An exposed β-sheet poses a mixed chemical problem: a binder must cover nonpolar side chains while satisfying the backbone groups and charges beside them. Here an antibody Fv faced the strands and loops of a DUF35 domain-containing protein from Bifidobacteriaceae.

Target sequence: MERIDVYRGRPVEDEDGNTVQGPLELWRSFTGLAAPVTVSESPTESSHGVPVGYTVYIRSEEPTGVLDTDVIGLRGLMLPVDGLPAVWENPRGKHIGDVITVRIREG

Starting design: VH: EVQLVQSGAEVKKPGASVKVSCKASGYTFTDYQIHWVRQAPGQGLEWIGGINLEEDFSFYRRKFQGRVTMTADTSTSTVYMELSSLRSEDTAVYYCARLLIKDQQIFGYWGQGTLVTVSS VL: DVQVTQSPSSLSASVGDRVTITCRSSQSLSLGYGANALSWYLHKPGKAPQLLIYEASKRASGVPDRFSGSGSGTDFTLTISSLQPEDFATYYCQQLYTVNPTFGQGTKVEIK

HC and LC denote the antibody's heavy and light chains, each numbered sequentially. All structures and outcomes were computed from interface models, not measured. Each trial edited the template, the best design up to that point.

## Trial 1: LC 97 and 98

CDR-L3 received leucine in place of LC Tyr97 and serine in place of LC Thr98. The tyrosine had hydrogen-bonded to target Asp82, Arg103 and Arg105; the threonine had touched Asp82 and Gly83.

The pair was predicted to strengthen binding and was kept. Leucine lay against target Asp82 and Arg103 without those hydrogen bonds, suggesting that they were dispensable, while serine made only glancing contact.

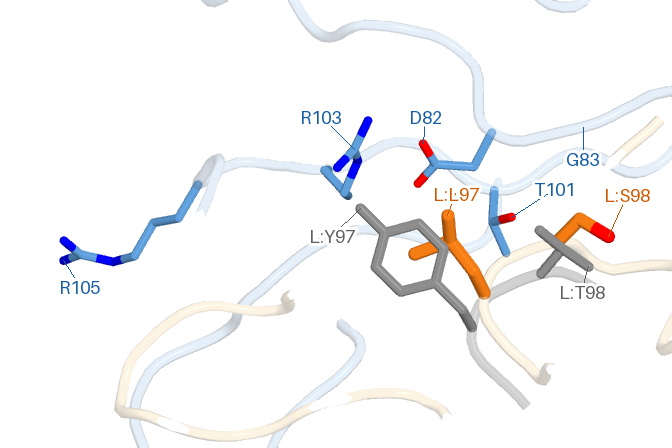
Leucine and serine (orange) in place of LC Tyr97 and Thr98 (gray), with target Asp82, Gly83, Arg103 and Arg105 (blue). The close-ups each come from a single predicted structure, whose polar contacts are dashed; a bond that most other predictions lack is treated as absent in the text.

## Trial 2: HC 32 and LC 97

Threonine went in place of HC Tyr32, which had no consistent target contact, and arginine in place of LC Leu97, which had touched target Asp82 and Arg103.

This was a far poorer predicted binder, and the template stood. No reliable binding arrangement emerged. Repulsion from the target's arginines was possible, but either edit could have been responsible.

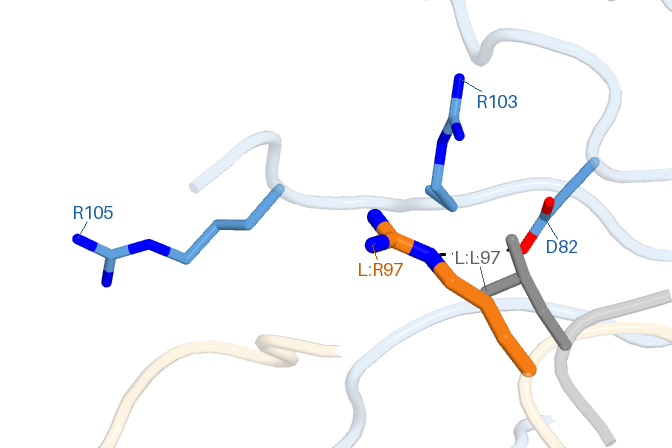
Arginine in place of LC Leu97, with target Asp82, Arg103 and Arg105.

## Trial 3: HC 58

CDR-H2 received valine in place of HC Ser58, whose backbone had hydrogen-bonded to that of target Glu89.

Predicted to be very harmful, the edit was set aside. The antibody could not be placed with confidence. The contacts did not explain why, since valine offers the same backbone groups.

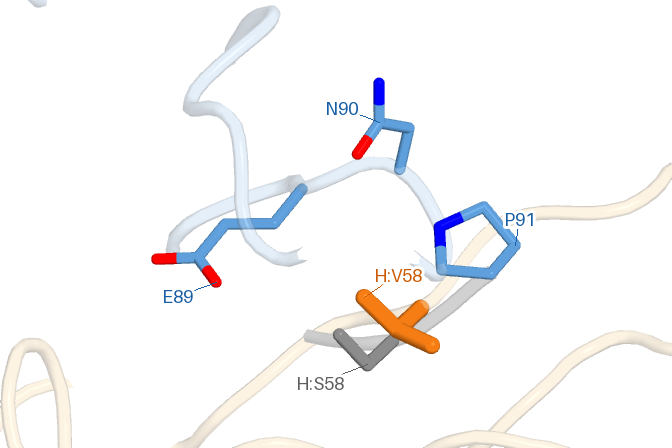
Valine in place of HC Ser58, with target Glu89, Asn90 and Pro91.

## Trial 4: LC 99

Threonine was tried in place of LC Val99, which had rested against target Ala86, Val99 and Ile100 and hydrogen-bonded through its backbone to Thr101.

The variant was predicted to bind far more weakly and was discarded. Its position on the target was uncertain. Threonine resembles valine in shape but trades a methyl for a hydroxyl, so burying a polar group was the likely cost.

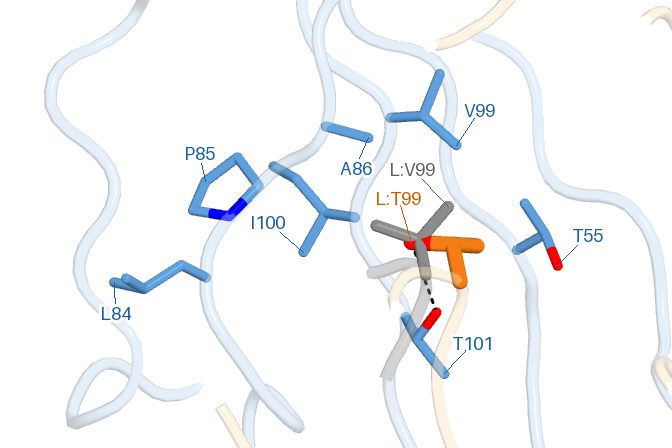
Threonine in place of LC Val99, with target Ala86, Val99, Ile100 and Thr101.

## Trial 5: HC 56, LC 31 and LC 97

This trial put methionine in place of HC Asp56, isoleucine in place of LC Leu31 and tyrosine in place of LC Leu97. The old residues had touched, respectively, target Pro91, Val52, and both Asp82 and Arg103.

Together the edits were predicted to diminish binding greatly, and none was kept. Without a dependable model of the complex, the cause remained unclear.

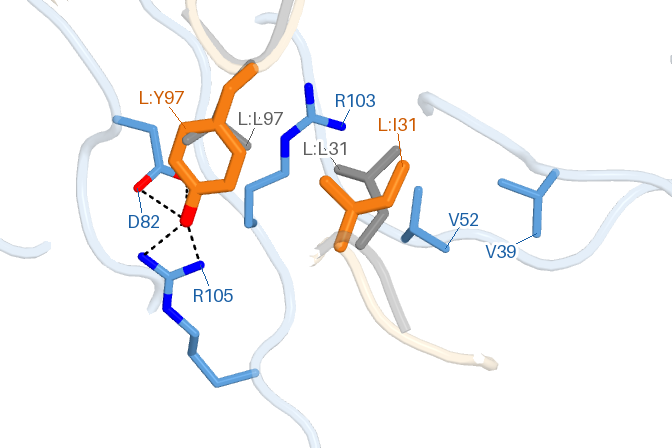
Tyrosine and isoleucine in place of LC Leu97 and Leu31, with target Val52, Asp82 and Arg103.

## Trial 6: LC 98 and 99

Alanine went in place of LC Ser98, which had grazed target Asp82, Gly83 and Thr101, and isoleucine in place of LC Val99, which had met target Ala86 and Val99 through Thr101.

The result was a better predicted binder and became the template. Alanine remained peripheral, while isoleucine added close contacts with target Pro85 and Thr101. Its extra carbon plausibly filled the site better, although neither edit was tested alone.

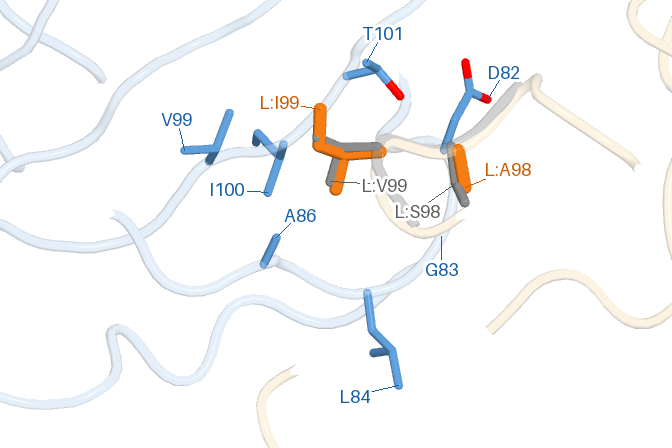
Alanine and isoleucine in place of LC Ser98 and Val99, with target Asp82, Ala86, Val99 and Thr101.

## Trial 7: LC 33, 97 and 99

The edits were glycine in place of LC Tyr33, phenylalanine in place of LC Leu97 and valine in place of LC Ile99. On the target, tyrosine had covered Val50 and Val52, leucine had met Asp82 and Thr101, and isoleucine had occupied the patch around Ala86.

Binding was predicted to weaken sharply, so the template was retained. Phenylalanine and valine still reached the target, but glycine made no lasting contact, and LC Asp1 lost its hold on target Leu84. Uncovering the two target valines probably contributed.

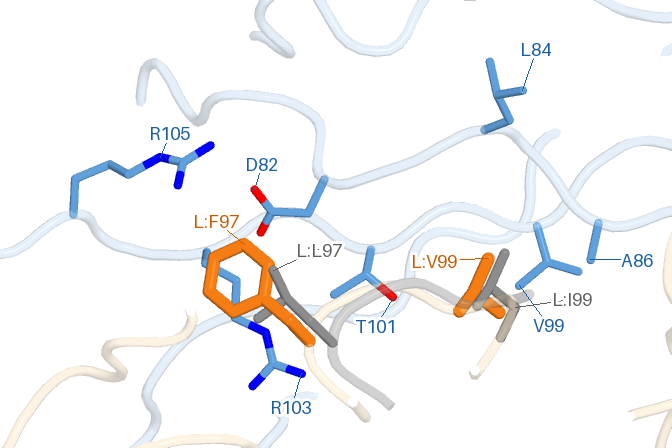
Phenylalanine and valine in place of LC Leu97 and Ile99, with target Asp82, Ala86, Val99 and Arg103.

## Trial 8: LC 35

CDR-L1 received valine in place of LC Ala35, which had touched target Val39.

This edit was predicted to boost binding and was carried forward. Valine met the same partner, and its larger nonpolar surface presumably covered it more fully.

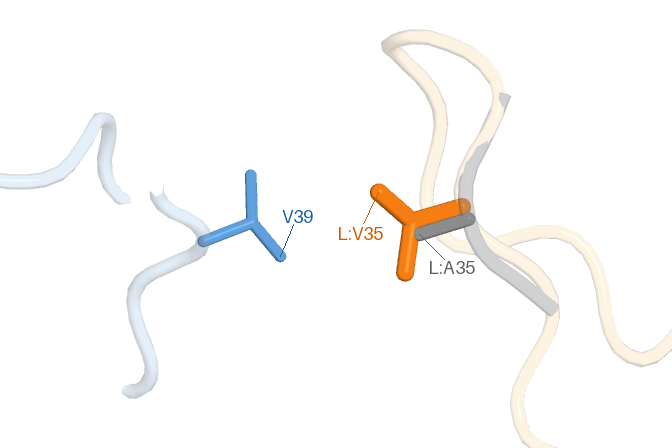
Valine in place of LC Ala35, with target Val39.

## Trial 9: HC 59 and LC 30

Leucine went in place of HC Phe59, which had touched target Ala86, and proline in place of LC Ser30, which had touched target Gly107.

The pair was predicted to be very harmful and was dropped. Modelling found no trustworthy orientation. Losing the aromatic ring or constraining CDR-L1 with proline might have been responsible.

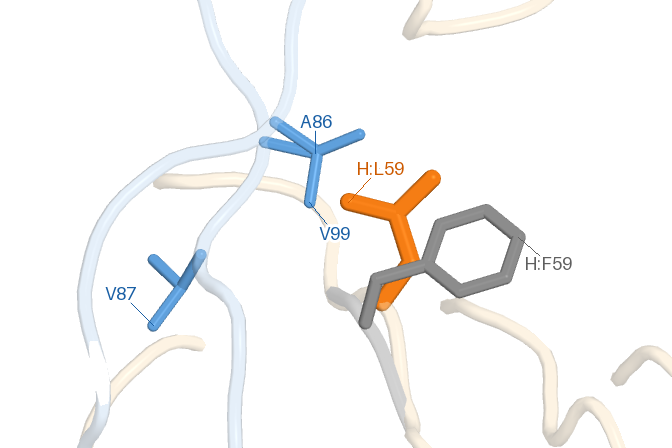
Leucine in place of HC Phe59, overlaid on the template's pose, with target Ala86, Val87 and Val99.

## Trial 10: LC 30 and 99

This trial put lysine in place of LC Ser30, beside target Gly107, and proline in place of LC Ile99, which had covered the target's Ala86 patch and hydrogen-bonded through its backbone to Thr101.

A much poorer predicted binder resulted, leaving the template unchanged. The new contacts could not be established. Proline lacks an amide hydrogen and may have disrupted the backbone pairing, though lysine could also have mattered.

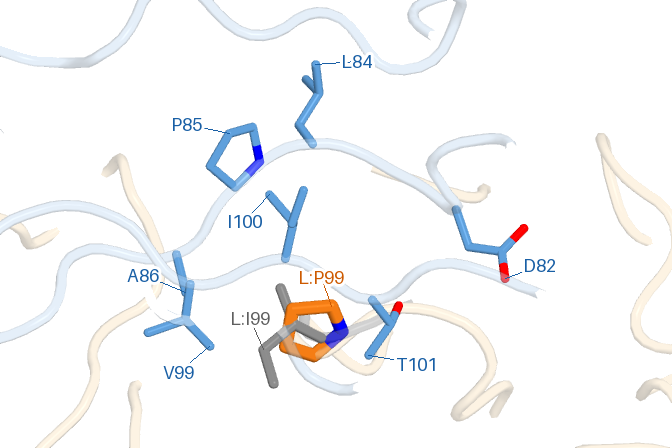
Proline in place of LC Ile99, overlaid on the template's pose, with target Ala86, Val99 and Thr101.

## Trial 11: LC 35 and 99

Tyrosine was tried in place of both LC Val35, which had touched target Val39, and LC Ile99, which had lain against target Pro85, Ala86 and Val99 through Thr101.

The variant was predicted to bind much more weakly and was rejected. No convincing complex was modelled; perhaps a bulky ring overcrowded one or both sites.

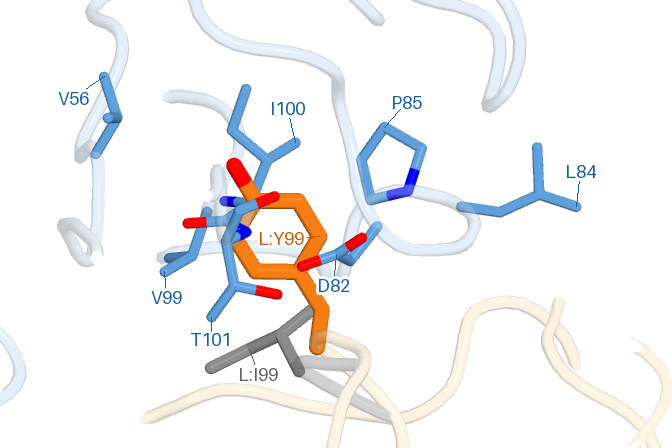
Tyrosine in place of LC Ile99, overlaid on the template's pose, with target Pro85, Val99 and Ile100.

## Trial 12: LC 100

Glutamine went in place of LC Asn100, which had hydrogen-bonded to the backbone of target Leu84 and Pro85 and touched Ala86.

The edit was predicted to diminish binding, so asparagine stayed. Glutamine preserved those bonds and also leaned on target Pro85. LC Gln27 gained a hydrogen bond to target Asp82, while LC Asp1 lost one to Leu84. The longer side chain may have unsettled its neighbours.

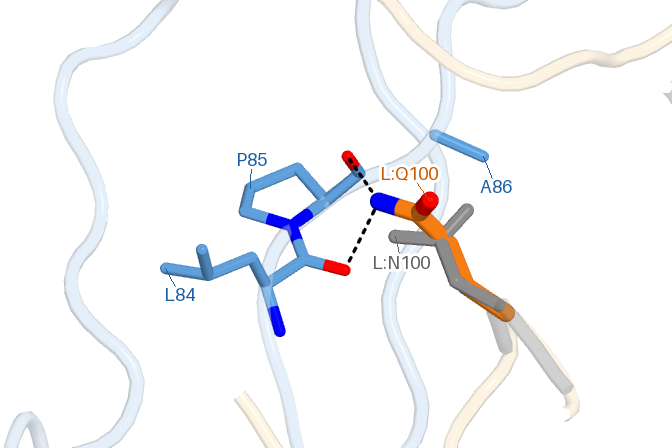
Glutamine in place of LC Asn100, with target Leu84, Pro85 and Ala86.

## Trial 13: HC 58, HC 101 and LC 101

Valine in place of HC Ser58 was combined with threonine in place of both HC Ile101 and LC Pro101. Only the serine had consistently touched the target, pairing with the Glu89 backbone.

This design was predicted to bind more tightly and became the template. Valine preserved the pairing and nestled against target Glu89, Asn90 and Pro91. HC Phe57 reached target Leu33, and HC Asp103 engaged Val37 and Thr38, although LC contacts with target Asp68 and Pro85 were lost. Because valine alone had fared badly, one or both threonines probably helped indirectly, perhaps by adjusting the loops.

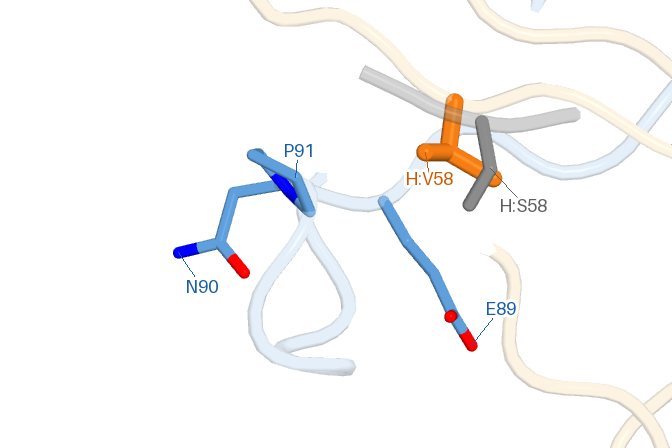
Valine in place of HC Ser58, with target Glu89, Asn90 and Pro91.

## Trial 14: HC 57 and 59

Histidine went in place of HC Phe57, which had contacted target Leu33, Tyr57 and Trp88, and isoleucine in place of HC Phe59, which had only brushed target Tyr57, Val87 and Val99.

The pair was predicted to be harmless but offered no gain, and the template stood. Histidine lost target Leu33, kept both aromatic partners and hydrogen-bonded to Trp88; isoleucine met target Val99. Gains and losses may have balanced.

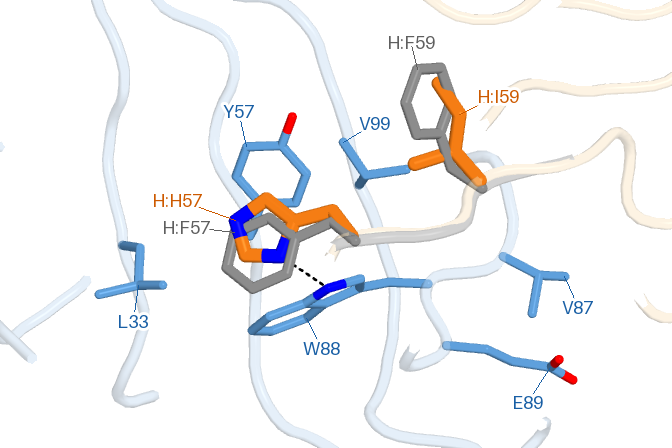
Histidine and isoleucine in place of HC Phe57 and Phe59, with target Leu33, Tyr57, Trp88 and Val99.

## Trial 15: HC 56 and LC 98

Valine went in place of HC Asp56, which had touched target Pro91, and histidine in place of LC Ala98, which had skimmed target Asp82, Gly83 and Thr101.

The edits were predicted to weaken binding greatly and were not kept. Valine still met target Pro91, but HC Val58 lost that contact, and histidine pressed against target Asp82 and Gly83. Crowding at either site was a possible cause.

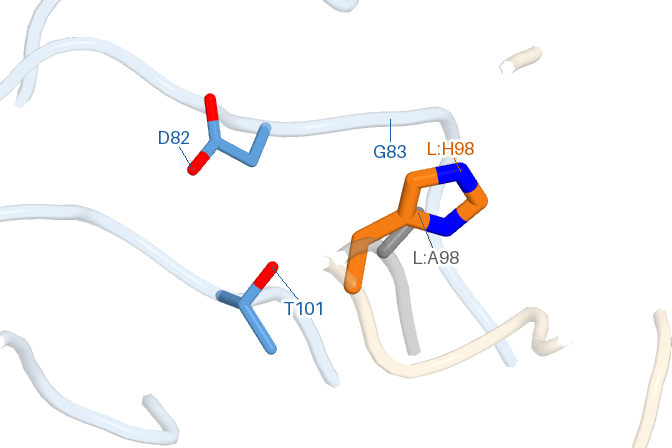
Histidine in place of LC Ala98, with target Asp82, Gly83 and Thr101.

## What the predictions favored

The best design came from trial 13 and also carried the edits of trials 1, 6 and 8, with alanine superseding serine at LC 98. It was a far better predicted binder than the start, with a confidently modelled interface.

Final design: VH: EVQLVQSGAEVKKPGASVKVSCKASGYTFTDYQIHWVRQAPGQGLEWIGGINLEEDFVFYRRKFQGRVTMTADTSTSTVYMELSSLRSEDTAVYYCARLLTKDQQIFGYWGQGTLVTVSS VL: DVQVTQSPSSLSASVGDRVTITCRSSQSLSLGYGVNALSWYLHKPGKAPQLLIYEASKRASGVPDRFSGSGSGTDFTLTISSLQPEDFATYYCQQLLAINTTFGQGTKVEIK

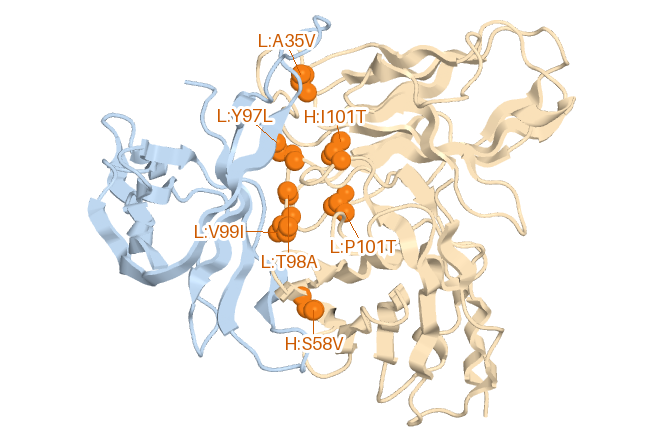
The final complex, with the target pale blue, the binder pale orange and side chains that differ from the start as orange spheres.

The predictions favored backbone hydrogen bonds surrounded by nonpolar contact. HC Val58 and Tyr60 paired with the backbone of target Glu89 and Val87, while the LC Ile99 backbone bonded to target Thr101. Among polar side chains, HC Asp103 and Gln104 engaged target Thr38, and HC Arg62 formed a salt bridge with target Asp98. At LC 100, asparagine suited the backbone of target Leu84 and Pro85 better than glutamine did.

Medium-sized aliphatic residues were favored at LC 35, 97 and 99, alongside a small residue at LC 98. LC Leu31 and Tyr33 covered target valines, and a ring at HC 57, either phenylalanine or histidine, met target Tyr57 and Trp88.

The clearest things to avoid were polar threonine at LC 99 and valine at HC 58 without its accompanying edits. Combined edits also argued, less conclusively, against proline or tyrosine at LC 99, arginine at LC 97, bulky rings at LC 35 or 98, and removing the ring of LC Tyr33.